A minibinder for the C-terminal region of Asticcacaulis TonB

A methionine, flexible and hydrophobic, sat in a loop of the site addressed on the C-terminal region of TonB from Asticcacaulis. The structures and effects described here were all predicted by models, and none was checked by experiment.

Target sequence: MKRLLTVICLGMMTAGHSWADNPEPDTRDMSTKQLQTLVLSQSKSTPGRTYVKATMLATPASEAKRKYYPAAAKAAGQKGVALVECQFDQMGNLINCESMAEEPGGFGFGEATVTLAQKYFTLDMRDLHADSNNKWVKIMLCWPN

Starting binder, 63 residues: MKLYKIPQKGGYFVSAKRLEENILKVILEYEKNGKKKVIEGYYDKDTRELYADEEQLKKYLAD

Predicted complex (target, then binder):
Amino acid sequence: MKRLLTVICLGMMTAGHSWADNPEPDTRDMSTKQLQTLVLSQSKSTPGRTYVKATMLATPASEAKRKYYPAAAKAAGQKGVALVECQFDQMGNLINCESMAEEPGGFGFGEATVTLAQKYFTLDMRDLHADSNNKWVKIMLCWPN
Amino acid sequence: MKLYKIPQKGGYFVSAKRLEENILKVILEYEKNGKKKVIEGYYDKDTRELYADEEQLKKYLAD
């Protein structure tokens, strides 16, 4: 995990899944750790953004993740991972969040992660500079587990 | 207990504890007359408004 990435996952991750016998594995069968690896491999830093490390004062409770779970993913029994990039305000609210990567695609995990980040995350602003211009945080959220 | 909206324009939360889905119990650190001060309050994440009881409001308004 990179120093500029905040990862929030519920539950325990098991040992990694082997890929040796599947030339193109189905994302439905992938572990959360494998989905995180795919998301990280697909994410790229946006030129011109300055990324900062942030400590969280507050994060979403499990009930919030259940409430905002994407309907298509819930119907399919599909878990997922998404990475978003956000600006922030002086109170530590996340704003202007953008979905940068999601796995699997097409289930709405990116959009749901943007929603949760903006509603429930609160940064600890004590270690951040007052000038938030063009400063961004990276957040990876797991759905569910 | 009665809660009043804090006309807050600066400062930082230095503590947050989730009490309900959209309500955080917070400690706000702010500066007034060159001195750092703190109050306890309740922050609504949906409206982004800070509330406090009368004791904390009086502390916030005092010099």
């Amino acid at each position: 995990m990179k120093r500029l990435l905040t990862v929030i996952c519920l539950g325990m991750m098991t040992a990694g899944h082997s890929w040796a016998d599947n030339p193109e594995p189905d994302t439905r069968d992938m572990s959360t750790k494998q989905l995180q690896t795919l998301v990280l491999s697909q994410s790229k830093s946006t030129p011109g953004r300055t990324y900062v490390k942030a400590t969280m004062l507050a994060t979403p409770a499990s009930e919030a993740k259940r409430k905002y779970y994407p309907a298509a993913a819930k119907a399919a029994g599909q878990k997922g991972v998404a990475l978003v990039e956000c600006q922030f305000d002086q109170m530590g609210n996340l704003i202007n969040c953008e979905s940068m990567a999601e796995e699997p695609g097409g289930f709405g995990f990116g959009e749901a992660t943007v929603t949760l980040a903006q509603k429930y995350f609160t940064l600890d602003m004590r270690d951040l500079h007052a000038d938030s211009n063009n400063k961004w945080v990276k957040i990876m959220l797991c759905w569910p587990n | 207990m009665k809660l009043y909206k804090i006309p807050q324009k600066g400062g930082y939360f230095v503590s947050a504890k989730r009490l309900e889905e959209n309500i955080l119990k917070v400690i706000l650190e702010y500066e007034k007359n060159g001195k750092k001060k703190v109050i306890e309050g309740y922050y609504d994440k949906d409206t982004r408004e800070l509330y406090a009881d009368e004791e904390q409001l009086k502390k916030y308004l005092a010099d």

The methionine was target M91, and the site also took in target stretches around A58, Y120 and R126. The binder met them with four strands and their loops. Each mutant carried one or two swaps in the binder and was compared with the best design so far.

The swap F13L, in the first strand, raised computed binding greatly. Leucine lay against target M91 as phenylalanine had, while binder Y43 gained contact with M91 and binder G11 formed a backbone hydrogen bond to target Q90. The smaller, branched side chain may have let its neighbours settle closer. F13L was kept.

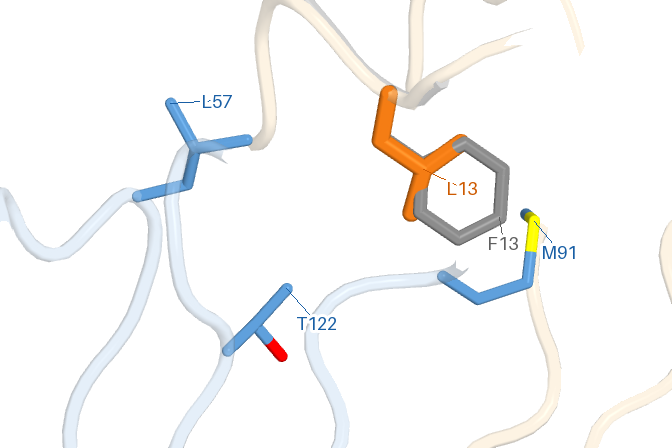
F13L near target L57, M91 and T122, with the old side chain gray, the new one orange and target residues blue. In every panel, a dashed line is a polar contact in that particular model; the text goes by what most predictions agree on, which may be fewer bonds.

Y12W with A16G, both in the first strand, ranked worse and was dropped. Tryptophan stayed on target M125 but traded Q90 for H129, and the G11 hydrogen bond disappeared. Glycine, lacking alanine's methyl group, only grazed target L57. Glycine also tends to destabilize strands, so either swap could have been responsible.

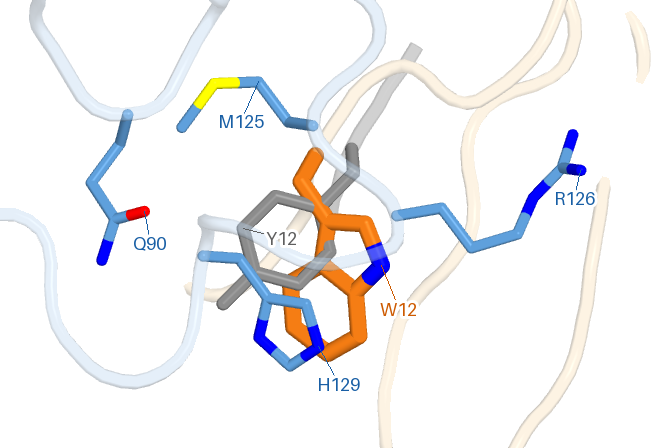
Y12W with target Q90, M125, R126 and H129.

L24V, in the second strand, was predicted to bind far worse and was discarded. Leucine had rested on target A58, whereas valine, a carbon shorter, made no lasting contact. Binder G11 and R18 also lost hydrogen bonds to target Q90 and T59. The position appeared to need reach as well as hydrophobicity.

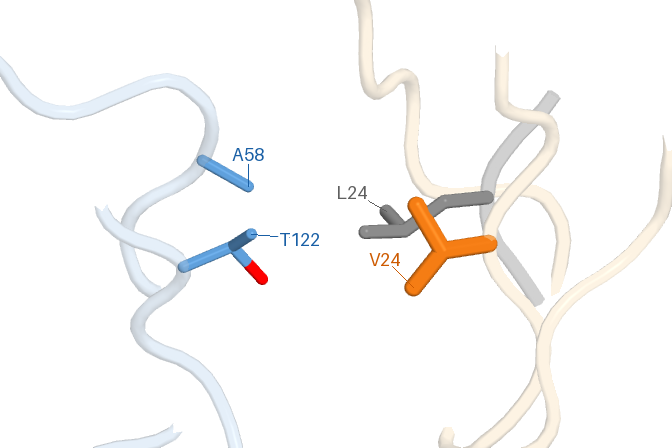
L24V with target A58 and T122.

The mutant combining R18A and L28I was far inferior by the score and was set aside. In the first strand, arginine had donated hydrogen bonds to the backbone of target T59 and Y120, which alanine's methyl group could not do. In the second, isoleucine lost leucine's marginal touch on target M91. Arginine looked the larger loss, though it was not isolated.

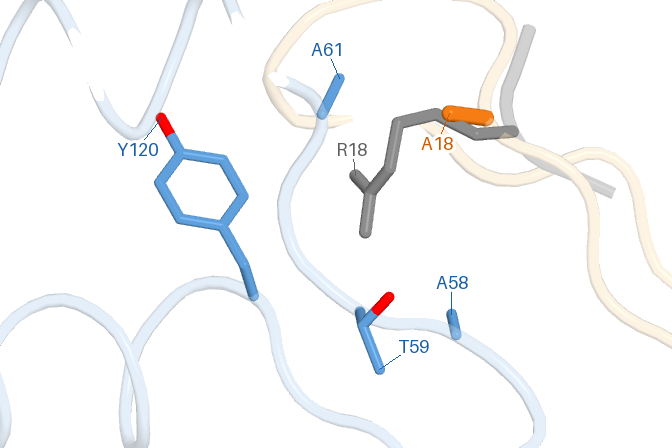
R18A with target A58, T59, A61 and Y120.

With Q8H and Y43F, computed binding fell steeply, and neither was retained. Histidine in the loop and phenylalanine in the third strand both maintained contact with target M91. Without the tyrosine hydroxyl, however, the hydrogen bond to target N93 was gone. That was the visible cost, although histidine may have added its own.

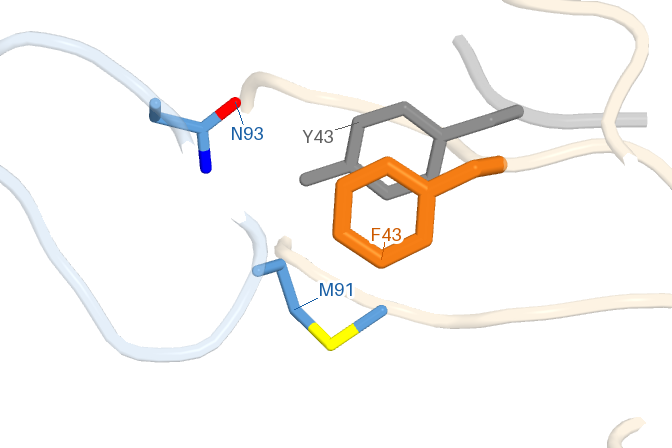
Y43F with target M91 and N93.

E21I with L61K had a positive predicted effect. The loop glutamate had formed a salt bridge with target K67 and a hydrogen bond to Y120; isoleucine instead lay against target E63 and A64. Removing an acid from the vicinity of E63 may have helped. Binder position 61, in the helix, had no stable target contact before or after, and its share was unknown. Both swaps were carried forward.

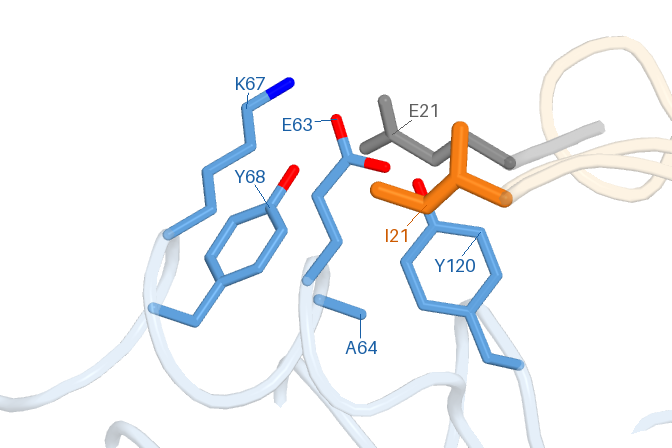
E21I with target E63, A64, K67, Y68 and Y120.

The pair D46Y and R48E ranked far worse and was rejected. Tyrosine in the loop preserved aspartate's hydrogen bond to target Y120 but not its salt bridge with K119. In the fourth strand, glutamate lost arginine's contact with target N93 and its hydrogen bond to the Q118 backbone. It also brought negative charge near target D89, a plausible source of repulsion.

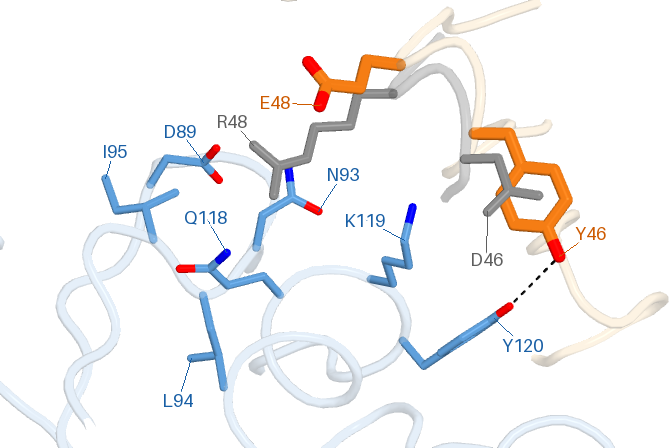
R48E and D46Y with target D89, N93, L94, I95, Q118, K119 and Y120.

L13F together with Y43F was predicted to bind far worse, and both were abandoned. F13 still met target M91, but the backbone hydrogen bond that L13 had by then formed with target M125 was lost. F43 only brushed target M91 and N93. Since leucine had already outperformed phenylalanine at position 13, the missing hydroxyl could not take all the blame.

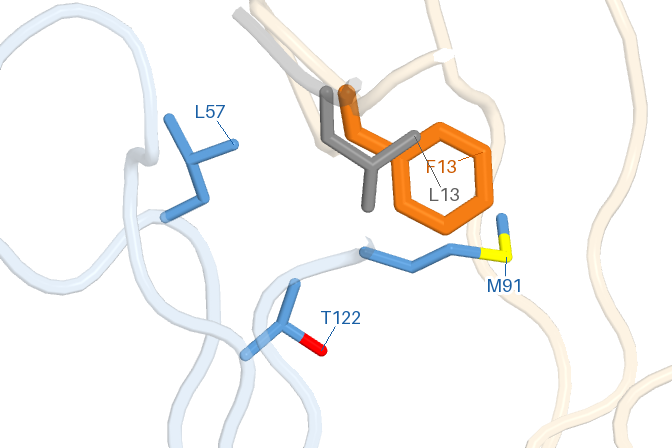
L13F with target L57, M91 and T122.

For L24N with Y43R, the predicted effect was strongly negative, and the mutant went no further. It could not be placed reliably on the target, so its contacts were unknown. Polar side chains had replaced a leucine touching target A58 and T122 and a ring lying against M91, probably a poor match for those largely nonpolar surfaces.

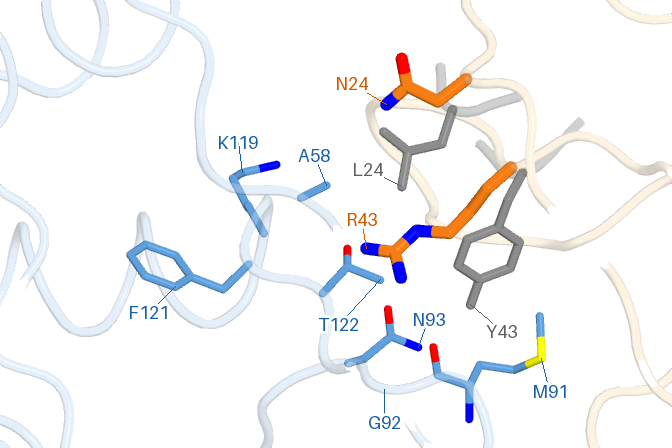
Y43R and L24N, laid onto the earlier design's pose, near target A58, M91, N93 and T122.

V14T with L28Y was superior by the score. In the first strand, threonine stayed against target R126, although valine's backbone hydrogen bond to it was lost. Tyrosine took over leucine's contact with target M91, and binder R48 gained a hydrogen bond to the backbone of target L94. Aromatic rings often pair well with methionine, but the gain could not be assigned to one swap. This became the best design so far.

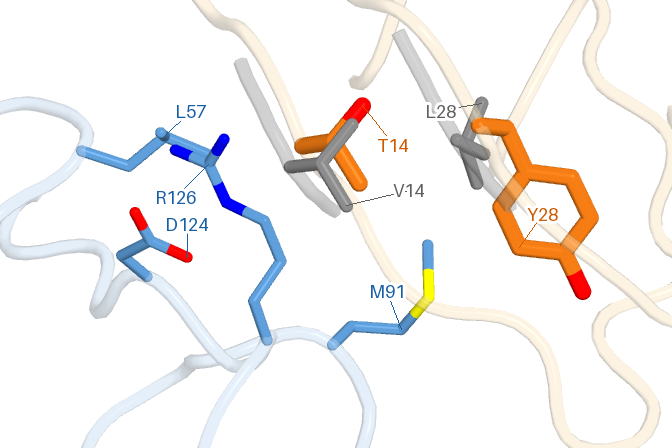
V14T and L28Y with target L57, M91, D124 and R126.

Y12F left computed binding about level and was not adopted. Phenylalanine touched target M125, R126 and H129 just as tyrosine had, suggesting that the ring did the work and the hydroxyl was dispensable. Binder R18 lost its hydrogen bond to target Y120 without evident penalty.

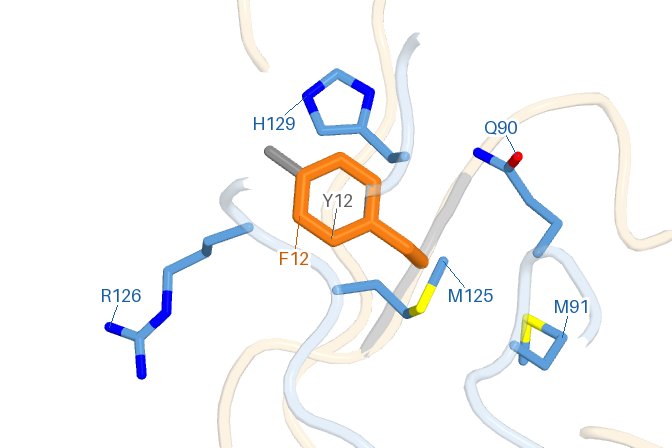
Y12F with target Q90, M91, M125, R126 and H129.

D46Y on its own ranked about the same, so aspartate stayed. Tyrosine gave up the salt bridge with target K119 but kept the hydrogen bond to Y120 and added contact with that residue, perhaps an even exchange. This pointed to R48E as the main liability in the earlier pairing, though the background had since changed.

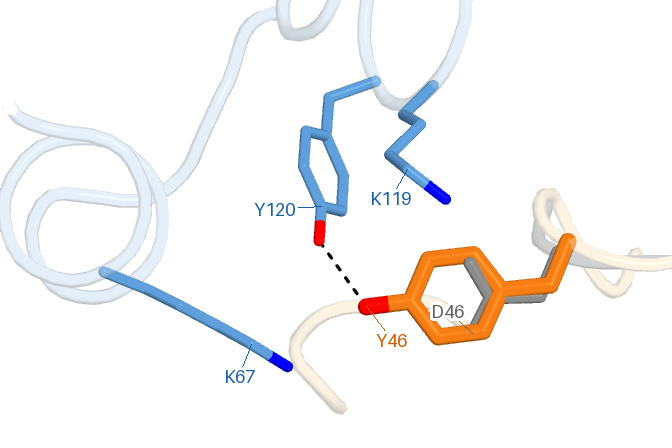
D46Y with target K67, K119 and Y120.

The mutant carrying Y43H and R48Y was predicted to bind far worse and was not pursued. Histidine touched target M91 but lost the hydrogen bond to N93. Tyrosine at 48 retained hydrogen bonds to the backbone of target L94 and Q118 and added contact with I95, while binder D46 lost its bond to target Y120. The missing bonds, or the absent positive charge near target D89, may have outweighed the added contact.

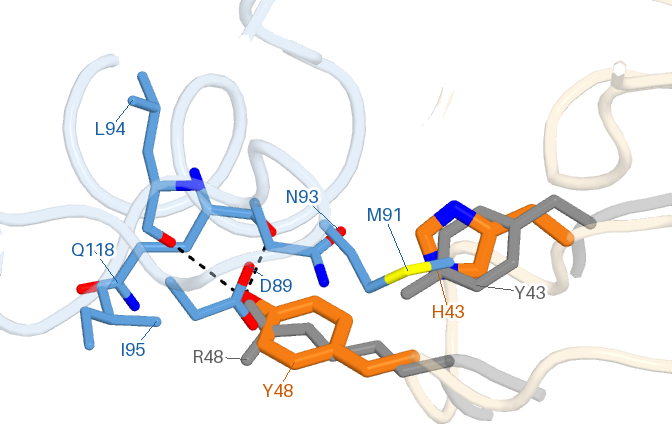
R48Y and Y43H with target D89, M91, N93, L94, I95 and Q118.

L13N with R18K sent computed binding sharply down, and both were discarded. Polar asparagine made only glancing contact with target L57, M91 and M125. Lysine preserved the charge and the hydrogen bond to target T59, but lost Y120 and A61. Arginine's broad guanidinium group probably spanned these partners better, though the lost leucine could equally have explained the fall.

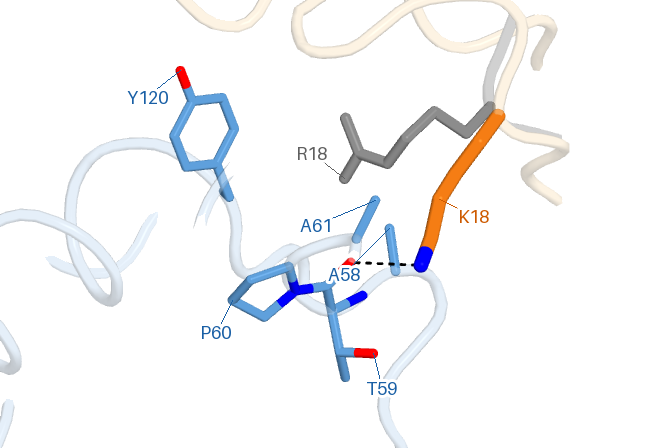
R18K with target A58, T59, P60, A61 and Y120.

R18E with K45A proved far inferior by the score and was dropped. No dependable binding arrangement emerged. The loop lysine had lain against target Y120 and hydrogen-bonded to N93, T122 and the F121 backbone. Neither alanine nor glutamate has a side chain suited to donating hydrogen bonds, so two polar anchors were presumably removed together.

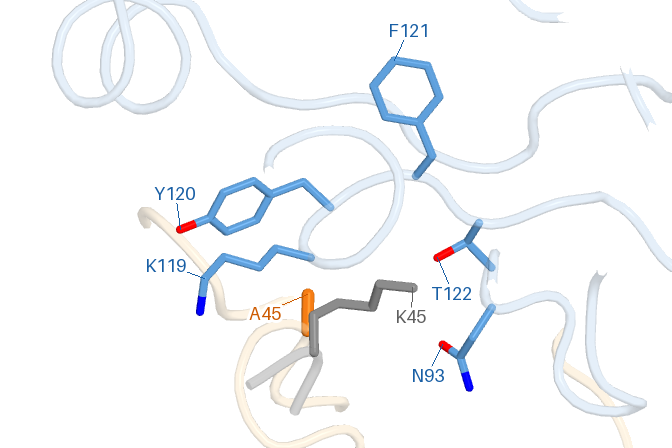
K45A with target N93, K119, Y120, F121 and T122.

The swaps T14Y and A16M ranked far worse and were left behind. The mutant's position on the target was too uncertain to read contacts from. Threonine and alanine had fitted against target R126 and L57, and their much larger replacements may have crowded the first strand away from the surface.

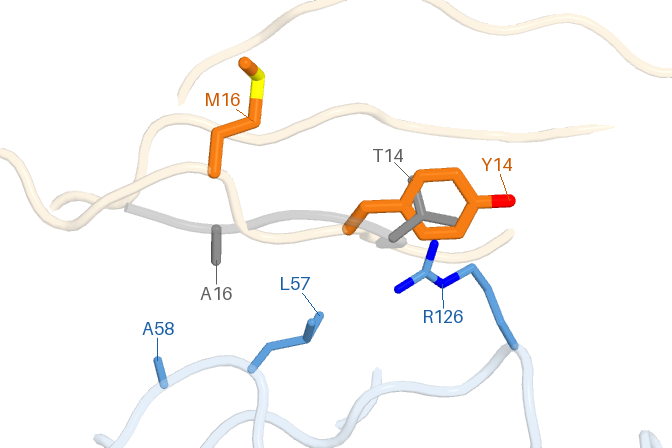
T14Y and A16M with target L57, A58 and R126.

Q8S with R48T had a negative predicted effect and was not kept. Serine still reached target M91. Threonine, much shorter than arginine, scarcely met target N93 and lost the hydrogen bonds to the L94 and Q118 backbone, while binder D46 lost its bond to target Y120. The contacts implicated position 48, without clearing the serine.

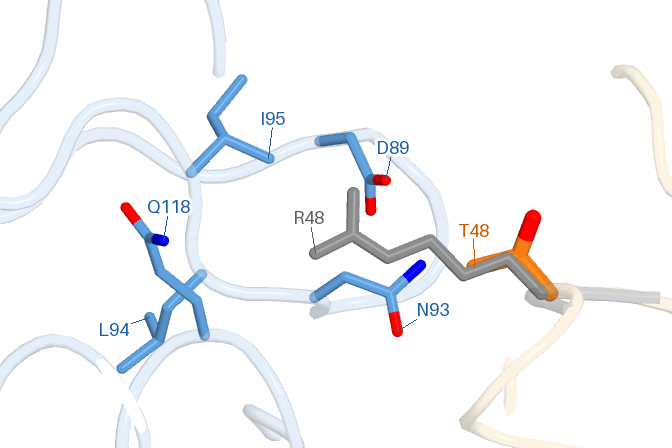
R48T with target D89, N93, L94, I95 and Q118.

Computed binding went down with L13F and Y28L, which restored two starting residues, and the mutant was rejected. Phenylalanine held its contact with target M91, but L28 only skimmed it and binder Y43 no longer lay against it. The methionine seemed better enclosed by leucine at 13 and tyrosine at 28 than by the original pair.

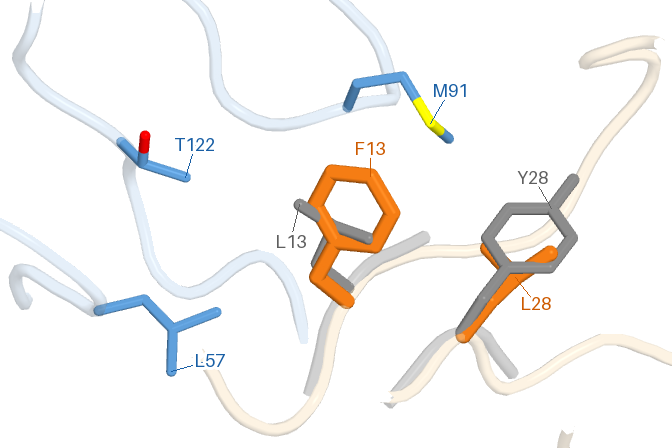
L13F and Y28L with target L57, M91 and T122.

Q8M was predicted to bind far worse, and glutamine stayed. The new methionine touched target M91, as glutamine had, but binder L13 and Y28 lost contact with M91 and binder Y12 with target M125. A more hydrophobic loop residue apparently disturbed its neighbours, though the contacts did not reveal how.

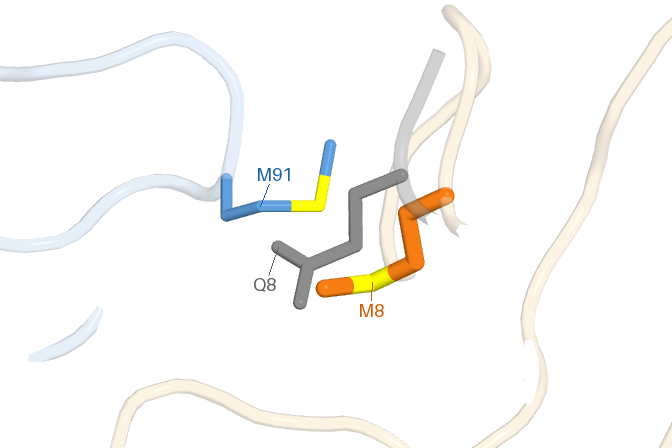
Q8M with target M91.

The best design overall carried F13L, V14T, E21I, L28Y and L61K. It ranked far better than the start, and its interface was predicted with confidence.

Final binder: MKLYKIPQKGGYLTSAKRLEINILKVIYEYEKNGKKKVIEGYYDKDTRELYADEEQLKKYKAD

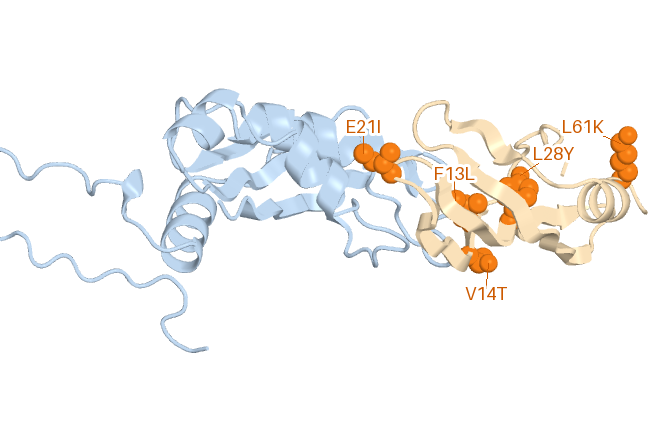
The final complex, with the target pale blue, the binder pale orange and side chains that differ from the start as orange spheres.

Against this target, the predictions favored surrounding M91 with binder Q8, L13, Y28 and Y43, the last also hydrogen-bonding to target N93. They favored a leucine at binder position 24, long enough to reach target A58, and compact residues at 14 and 16. Isoleucine suited position 21, although it arrived with a second swap. The polar part of the interface rested on binder R18, K45 and R48, long, positively charged donors that reached the target backbone, though each was only ever changed in a pair. Position 12 accepted tyrosine or phenylalanine, and position 46 aspartate or tyrosine.

The predictions argued most directly against phenylalanine at binder position 13, valine at 24 and methionine at 8. Paired swaps also cautioned against replacing Y43, adding bulk at 14 and 16, putting asparagine at 13 or 24, and shortening the three basic residues or reversing the charge at 18 or 48.